# Swapping antibody residues against the DM10 domain of zebrafish EF-hand domain-containing family member C2

Target sequence: DKQVLCFDAYFNEAVPQRREEKYRVRKCKIYFYLEDDTIQVVEPEFKNSGIPQGTLIRRHRIPLPAPKDDCFYNVHHFNINQEVLFYSRNFMITDCDPFTRNFLVKMG

Starting antibody Fv, numbered sequentially along each chain: VH: QVQLQESGPGLVKPSETLSLTCTVSGFSVRSNDWHWVRQAPGKGLEWLGVILRDGSTEYNTPFTSRLTISVDTSKNQFSLKLSSVTAADTAVYYCARELSLALDHWGQGTLVTVSS VL: EIVLTQSPDFQSVTPKEKVTITCRASQSVFPFLHWYQQKPDQSPKLLIKHATELVSGIPSRFSGSGSGTDFTLTINSLEAEDAATYYCQQGQEDSLTFGQGTKLEIK

Backbone model:
């Protein structure tokens, strides 16, 4: 199947400051490719933000966190209000598109 | 376990096509992304290109007109063809598997000498 | 193209001492910065993946650190068998690049 699931997500990034710890929210889209269980994460362009859009994690199969890192994420790990840990970044899934929502409902 | 083995002629004449094959065991060639990297004598590593599991390829810019990477799933192999070779293409050629964006398994390498 | 610049190009080191090798990227590549060891007449071997993760079977004296554009490979207590050339490599883009290499030899 060549269909792609699309999730809205965010992660927090520490922003270095002289004497204070500060964080910013970075919004992104997570694409899950049903064909081969590969994942791509992109930051879409936000109008008026000045933030360049682009690929944050290029498409590949992403391992589960240690100690299960000999296994990979699959579709059952993705749902609204779930967190996924891609390497060192923790992504909170907040929403998905209508096709993805319907797919998840049918999966149960 | 994944094992990779390069094979092909060790001597190629100038202007001819260098052709190498990487035989993969322990894993399906269809399930991974596969790279070619070379190293001229005494020099550093130079990435040549990749064939992704969906069959698409990406080649290092200097090689886009001369390089072809392909897969033969029936033999569990992937291959390199580099046309119009010169002495500058003399190098050890490595095949490698990409896992999680790193090259985690490498073949032993095969020296290809371009000489008359 | 993402350029990786290693430092130093060459280092002569006494056994049991701590060794550090740096890799600076022309743009952010974290966490997809990897380190390889290549001994004479051998293929490269992956040591550290994703900036900090030690590959199974690699001695614990090896470690990686860094983020953004600046990365370091550390050998905490050098052994004679660690004489080799070390390369960093970025996997952030499909077009991979390697650092120019750091040759490490024993005094």
């Amino acid at each position: 199947d060549k269909q792609v699931l699309c999730f809205d997500a965010y992660f927090n990034e520490a922003v270095p400051q002289r004497r204070e710890e500060k964080y910013r929210v970075r919004k992104c889209k997570i694409y899950f490719y049903l064909e081969d269980d590969t994942i791509q994460v992109v930051e879409p362009e936000f109008k008026n933000s000045g933030i360049p859009q682009g690929t944050l994690i290029r498409r590949h199969r992403i391992p589960l966190p240690a100690p299960k890192d000999d296994c990979f994420y699959n579709v059952h790990h993705f749902n609204i209000n779930q967190e996924v840990l891609f390497y060192s970044r923790n992504f909170m899934i907040t929403d998905c598109d209508p096709f993805t929502r319907n797919f998840l409902v049918k999966m149960g | 376990q994944v094992q990779l083995q390069e094979s092909g002629p060790g001597l190629v004449k100038p202007s001819e096509t260098l052709s190498l094959t990487c035989t993969v065991s322990g894993f399906s060639v269809r399930s991974n992304d596969w790279h070619w990297v070379r190293q001229a004598p005494g020099k550093g590593l130079e990435w040549l290109g990749v064939i992704l599991r969906d069959g698409s390829t990406e080649y290092n810019t200097p090689f886009t007109s001369r390089l072809t990477i392909s897969v033969d799933t029936s033999k569990n192999q992937f291959s390199l063809k580099l046309s119009s070779v010169t002495a500058a293409d003399t190098a050890v050629y490595y095949c490698a598997r990409e896992l999680s964006l790193a090259l985690d398994h490498w073949g032993q390498g095969t020296l290809v000498t371009v000489s008359s | 193209e993402i350029v990786l610049t290693q430092s130093p190009d060459f280092q002569s080191v006494t056994p049991k001492e701590k060794v550090t090798i740096t890799c600076r990227a022309s743009q952010s590549v974290f966490p997809f910065l990897h380190w390889y060891q290549q001994k004479p007449d051998q293929s490269p071997k992956l040591l550290i993946k994703h900036a900090t993760e030690l590959v199974s079977g690699i001695p614990s004296r090896f470690s990686g650190s860094g983020s953004g554009t600046d990365f370091t490979l550390t050998i905490n207590s050098l052994e004679a068998e660690d004489a080799a050339t070390y390369y960093c490599q970025q996997g952030q883009e499909d077009s991979l690049t390697f650092g120019q290499g750091t040759k490490l030899e024993i005094k």

All structures and binding effects here are computed predictions rather than laboratory measurements.

## Trial 1: light-chain H50→Y

Q: Light-chain H50 rests against target Y87. Could you tell me whether H50→Y improves predicted affinity?

A: No, predicted affinity drops sharply. The model finds no reliable pose, perhaps because the larger tyrosine ring fits poorly beside target Y87.

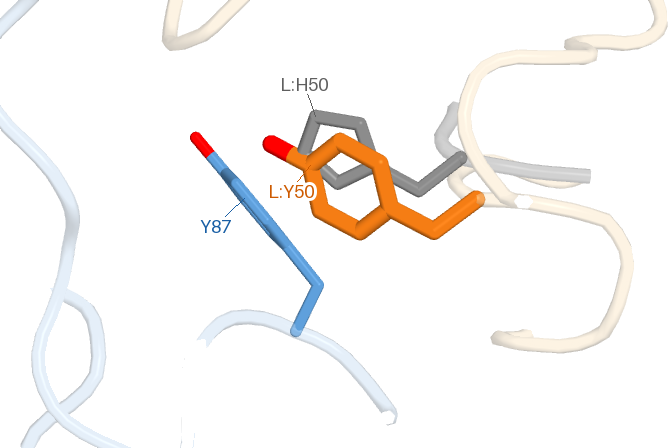
Light-chain H50→Y beside target Y87, with the old side chain gray, the new one orange and the target blue. The close-ups each come from a single predicted structure, whose polar contacts are dashed; only those that persist from model to model count as bonds in the text.

## Trial 2: heavy-chain S100→L + light-chain F32→E

Q: Heavy-chain S100 touches target Y87, while light-chain F32 covers target I57 and Y87. How would these swaps change engagement?

A: They greatly weaken predicted engagement, leaving the pose uncertain. Glutamate may put a charge against a hydrophobic surface, or leucine may crowd it.

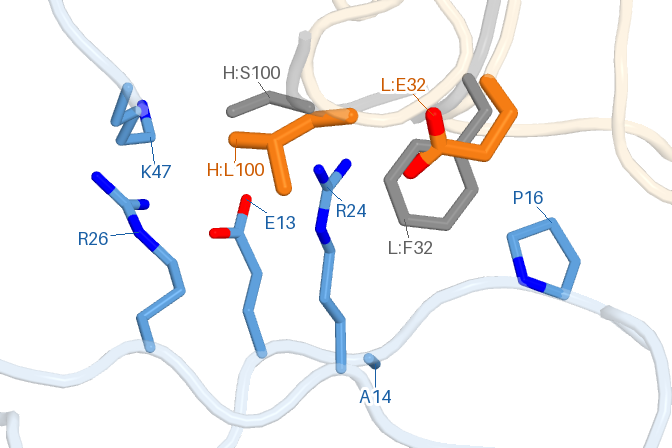
Heavy-chain S100→L + light-chain F32→E, with the old binder superimposed on the new pose, and target E13, A14, P16, R24, R26 and K47.

## Trial 3: light-chain F32→Y + E53→T

Q: Light-chain F32 lies on target I57 and Y87, and light-chain E53 grazes that tyrosine. Judge the variant: does binding drop?

A: Yes, predicted binding drops steeply, and no dependable pose emerges. The added hydroxyl may be costly to bury, although E53→T could also contribute.

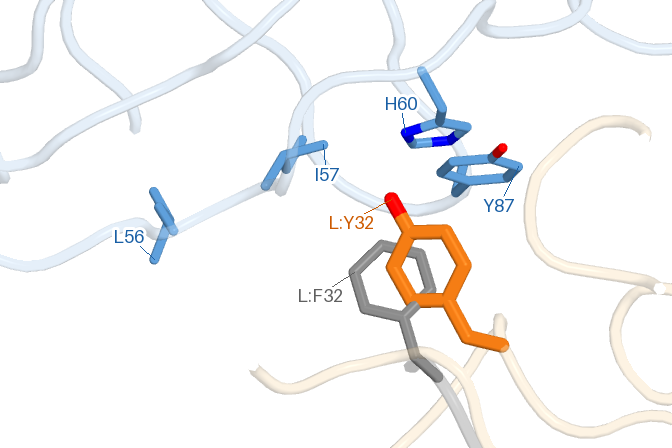
Light-chain F32→Y with target L56, I57, H60 and Y87.

## Trial 4: light-chain L96→E

Q: Light-chain L96, in CDR-L3, only brushes target R58. Does L96→E help or hurt?

A: It helps predicted binding and is carried forward. The glutamate forms a salt bridge with target R58, which probably outweighs the loosening of heavy-chain S100 from target Y87.

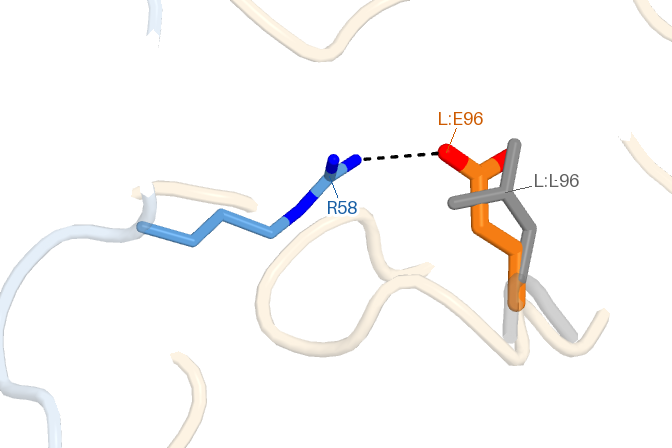
Light-chain L96→E with target R58.

## Trial 5: heavy-chain L99→M + light-chain H50→Y + E93→D

Q: Heavy-chain L99 skims target F72, light-chain H50 rests on target Y87, and light-chain E93 grazes target R58. Is this set affinity-enhancing, affinity-reducing or affinity-neutral?

A: Strongly affinity-reducing in the model, with no trustworthy pose. H50→Y had this effect alone, making it the likeliest cause.

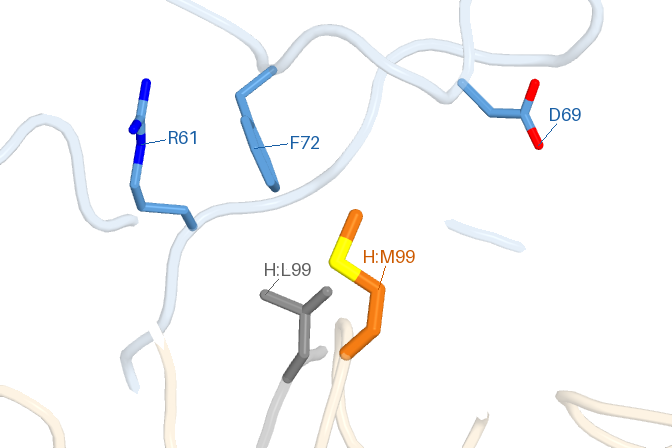
Heavy-chain L99→M with target R61, D69 and F72.

## Trial 6: light-chain Q92→S + E93→D + D94→E

Q: Light-chain Q92 hydrogen-bonds to the backbone of target T55 and L56. Light-chain E93 brushes target R58, with which light-chain D94 forms a salt bridge. Would you say these swaps improve affinity?

A: No, predicted affinity falls far, and the pose is unresolved. Serine may be too short to replace glutamine's hydrogen bonds, but its effect is not isolated.

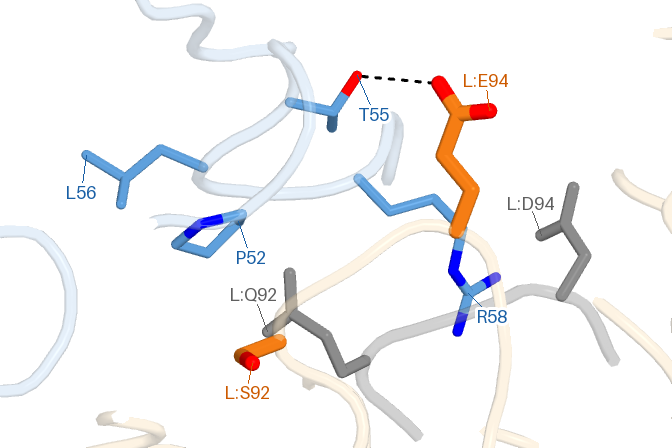
Light-chain Q92→S + D94→E with target P52, T55, L56 and R58.

## Trial 7: heavy-chain D54→N + S100→A

Q: Heavy-chain D54 makes no lasting contact, and heavy-chain S100 sits loosely among target H60, R61, P63, F72 and Y87. How would this pair change engagement?

A: It strengthens predicted engagement, and both swaps are kept. Alanine nestles against target P63 and Y87, suggesting that a small nonpolar group suits these rings, though either swap could be responsible. Heavy-chain S31 and R53 gain contacts with target R61, and heavy-chain L99 settles on target F72. Heavy-chain E98 loses its salt bridge to target R58.

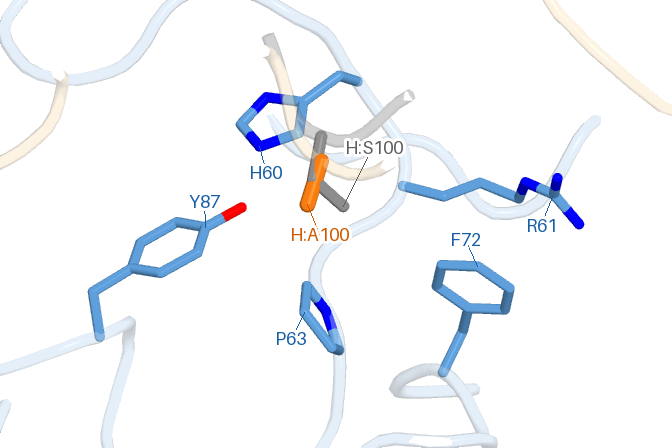
Heavy-chain S100→A with target H60, R61, P63, F72 and Y87.

## Trial 8: light-chain P31→Y

Q: Light-chain P31 leans on target Y87. Judge the P31→Y variant: does binding drop?

A: Yes, predicted binding drops. Tyrosine lies against target R89 instead, while light-chain F30 shifts from target S88 to F11 and L56. Packing on target F72 is lost, and light-chain F32 leaves target H60, so the bulky ring may displace the binder.

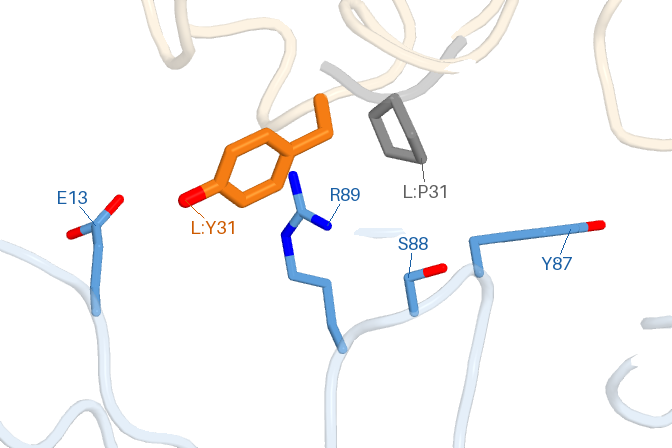
Light-chain P31→Y with target E13, Y87, S88 and R89.

## Trial 9: light-chain F30→Y + P31→I + D94→E

Q: Light-chain F30 touches target S88, light-chain P31 touches target Y87, and light-chain D94 pairs with target R58. Do these swaps help or hurt?

A: They help predicted binding, giving the best design so far. Tyrosine lies across target L56, I57 and R89, isoleucine holds target Y87, and glutamate keeps the salt bridge while pressing against target R58. Broader packing may explain the gain, but no single swap can take credit.

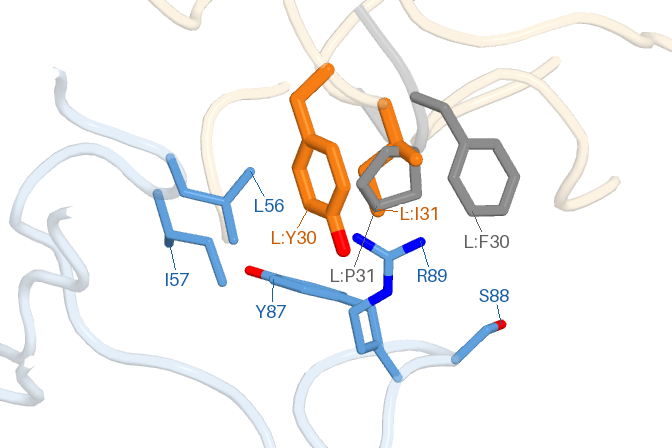
Light-chain F30→Y + P31→I with target L56, I57, Y87, S88 and R89.

## Trial 10: heavy-chain N54→Y + E98→D

Q: Heavy-chain N54 skims target E35, D36 and R59, and heavy-chain E98 just reaches target R58. How would you categorise this pair: affinity-enhancing, affinity-reducing or affinity-neutral?

A: Roughly affinity-neutral in the prediction, so neither is kept. Tyrosine rests on target D36, and aspartate stays at the fringe of target R58. Both positions seem peripheral here.

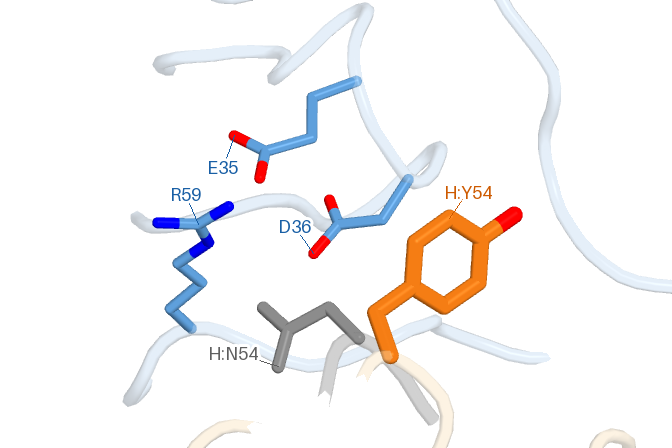
Heavy-chain N54→Y with target E35, D36 and R59.

## Trial 11: light-chain Y30→Q + H50→N

Q: Light-chain Y30 covers target L56, I57 and R89, and light-chain H50 meets target Y87. Could you tell me whether these swaps improve affinity?

A: No, predicted affinity drops heavily. Glutamine hydrogen-bonds to target R89 and the L56 backbone, and asparagine still touches target Y87. These polar groups apparently cannot replace the rings' packing. Heavy-chain S31 and R53 also lose their hold on target R61.

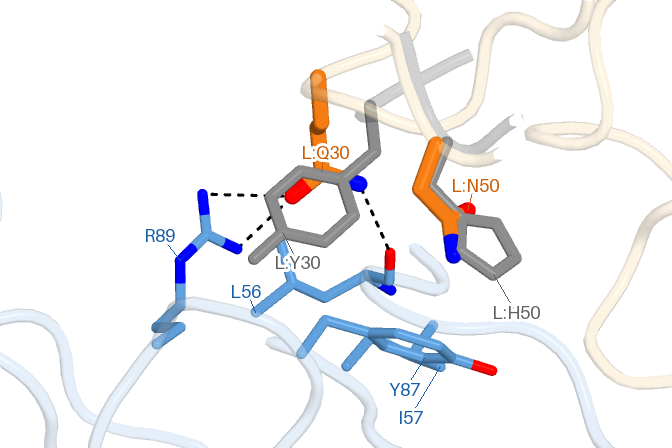
Light-chain Y30→Q + H50→N with target L56, I57, Y87 and R89.

## Trial 12: light-chain F32→W + G91→Y

Q: Light-chain F32 fits against target I57, H60 and Y87, and the backbone of light-chain G91 hydrogen-bonds to target R58. How would these swaps change engagement?

A: They weaken modelled engagement greatly. Tryptophan retains target I57 and Y87 and bonds to the L56 backbone, while tyrosine trades glycine's hydrogen bond for packing. Light-chain Y30, I31 and Q92 all lose contacts, suggesting that the extra bulk pushes neighbours aside.

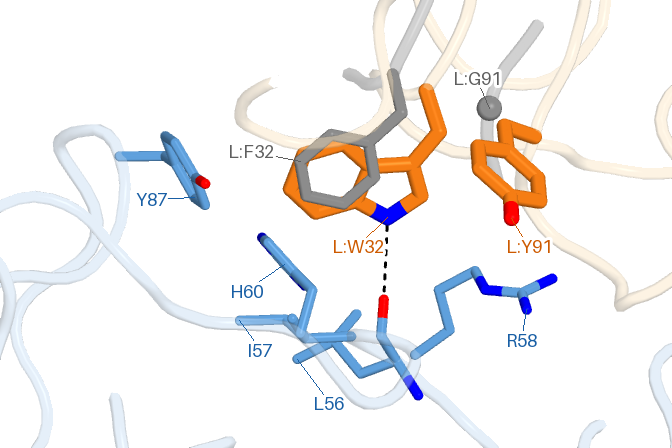
Light-chain F32→W + G91→Y with target L56, I57, R58, H60 and Y87.

## Trial 13: heavy-chain S31→G + R53→T + N54→D

Q: The backbone of heavy-chain S31 hydrogen-bonds to target R61. Heavy-chain R53 lies against that arginine despite their like charges and bonds to the backbone of target D36. Heavy-chain N54 brushes target E35, D36 and R59. Judge the variant: does binding drop?

A: Yes, predicted binding drops markedly. None of the new residues keeps a stable contact. Losing the arginine's reach probably matters, and target E35 and D36 may repel the aspartate.

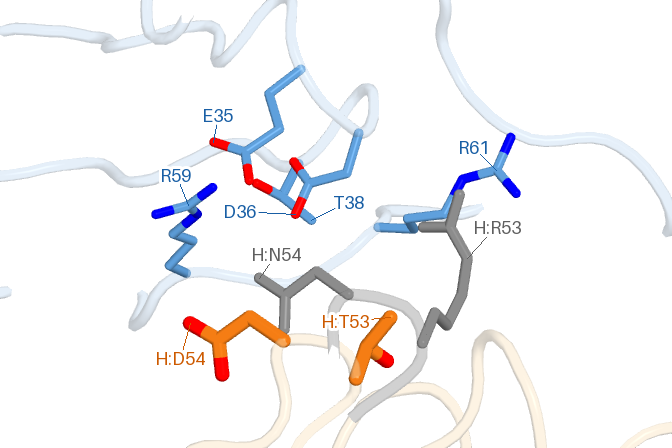
Heavy-chain R53→T + N54→D with target E35, D36, T38, R59 and R61.

## Trial 14: heavy-chain L99→R + light-chain Y30→F + E94→D

Q: Heavy-chain L99 rests on target F72, light-chain Y30 spans target L56, I57 and R89, and light-chain E94 pairs with target R58. Do these swaps help or hurt?

A: They help predicted binding slightly, and all are kept. Arginine stays on target F72 and adds a hydrogen bond to the backbone of target D69, a possible source of the gain. The light-chain swaps restore the starting residues while preserving the ring's contacts and the salt bridge.

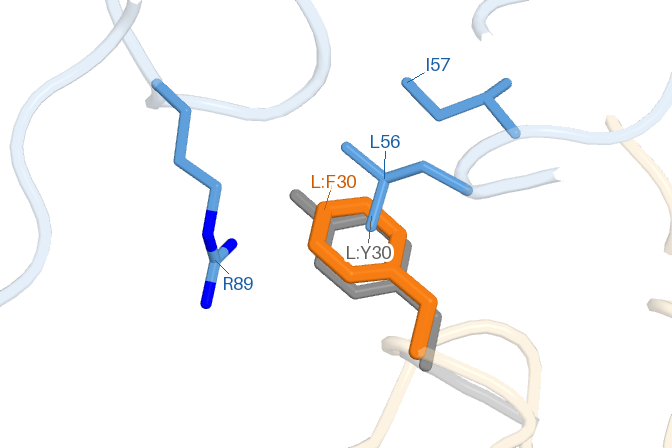
Light-chain Y30→F with target L56, I57 and R89.

## Trial 15: heavy-chain R99→F + light-chain F30→M

Q: Heavy-chain R99 contacts target F72 and the D69 backbone, while light-chain F30 covers target L56, I57 and R89. Is this pair affinity-enhancing, affinity-reducing or affinity-neutral?

A: Strongly affinity-reducing, by prediction. Phenylalanine meets target P63 and F72 but cannot supply arginine's hydrogen bond. Methionine keeps target L56 and I57 but gives up R89. Either loss could contribute.

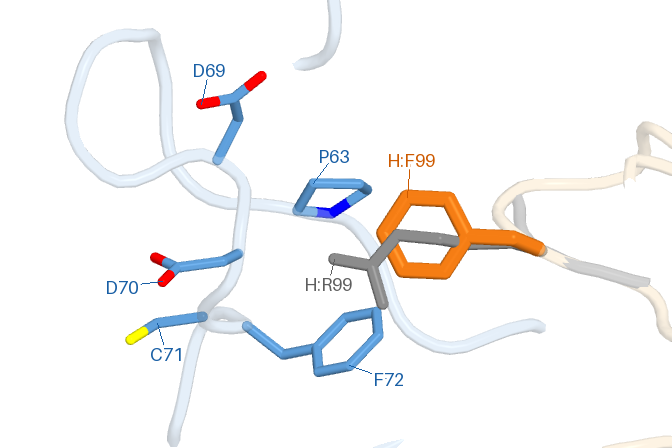
Heavy-chain R99→F with target P63, D69, D70, C71 and F72.

## The resulting design

The best design comes from trial 14 and is predicted to bind far better than the start. It carries heavy-chain D54→N + L99→R + S100→A and light-chain P31→I + L96→E.

Final sequence: VH: QVQLQESGPGLVKPSETLSLTCTVSGFSVRSNDWHWVRQAPGKGLEWLGVILRNGSTEYNTPFTSRLTISVDTSKNQFSLKLSSVTAADTAVYYCARERALALDHWGQGTLVTVSS VL: EIVLTQSPDFQSVTPKEKVTITCRASQSVFIFLHWYQQKPDQSPKLLIKHATELVSGIPSRFSGSGSGTDFTLTINSLEAEDAATYYCQQGQEDSETFGQGTKLEIK

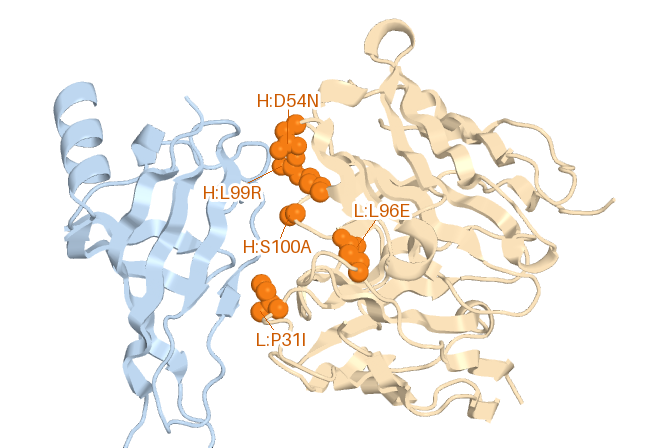
The whole final complex, with the target pale blue, the binder pale orange and side chains that differ from the start as orange spheres.

## What this target wants

The predictions favor acidic residues around target R58: glutamate at light-chain 96, the only gain traced to a single swap, and either acid at light-chain 94. Nearby, they favor keeping the hydrogen bonds of light-chain G91 and Q92.

Across target L56, I57, Y87 and R89, they favor close packing from the light chain: phenylalanine or tyrosine at 30, isoleucine or proline at 31, phenylalanine at 32 and histidine at 50. On the heavy chain, they favor small A100 against target P63 and Y87, with long R53 and R99 reaching the target backbone.

The predictions argue directly against tyrosine at light-chain 31 or 50. With less certainty, because the swaps come in groups, they also discourage replacing light-chain F32, removing the ring at light-chain 30, enlarging light-chain G91 or putting leucine at heavy-chain 100.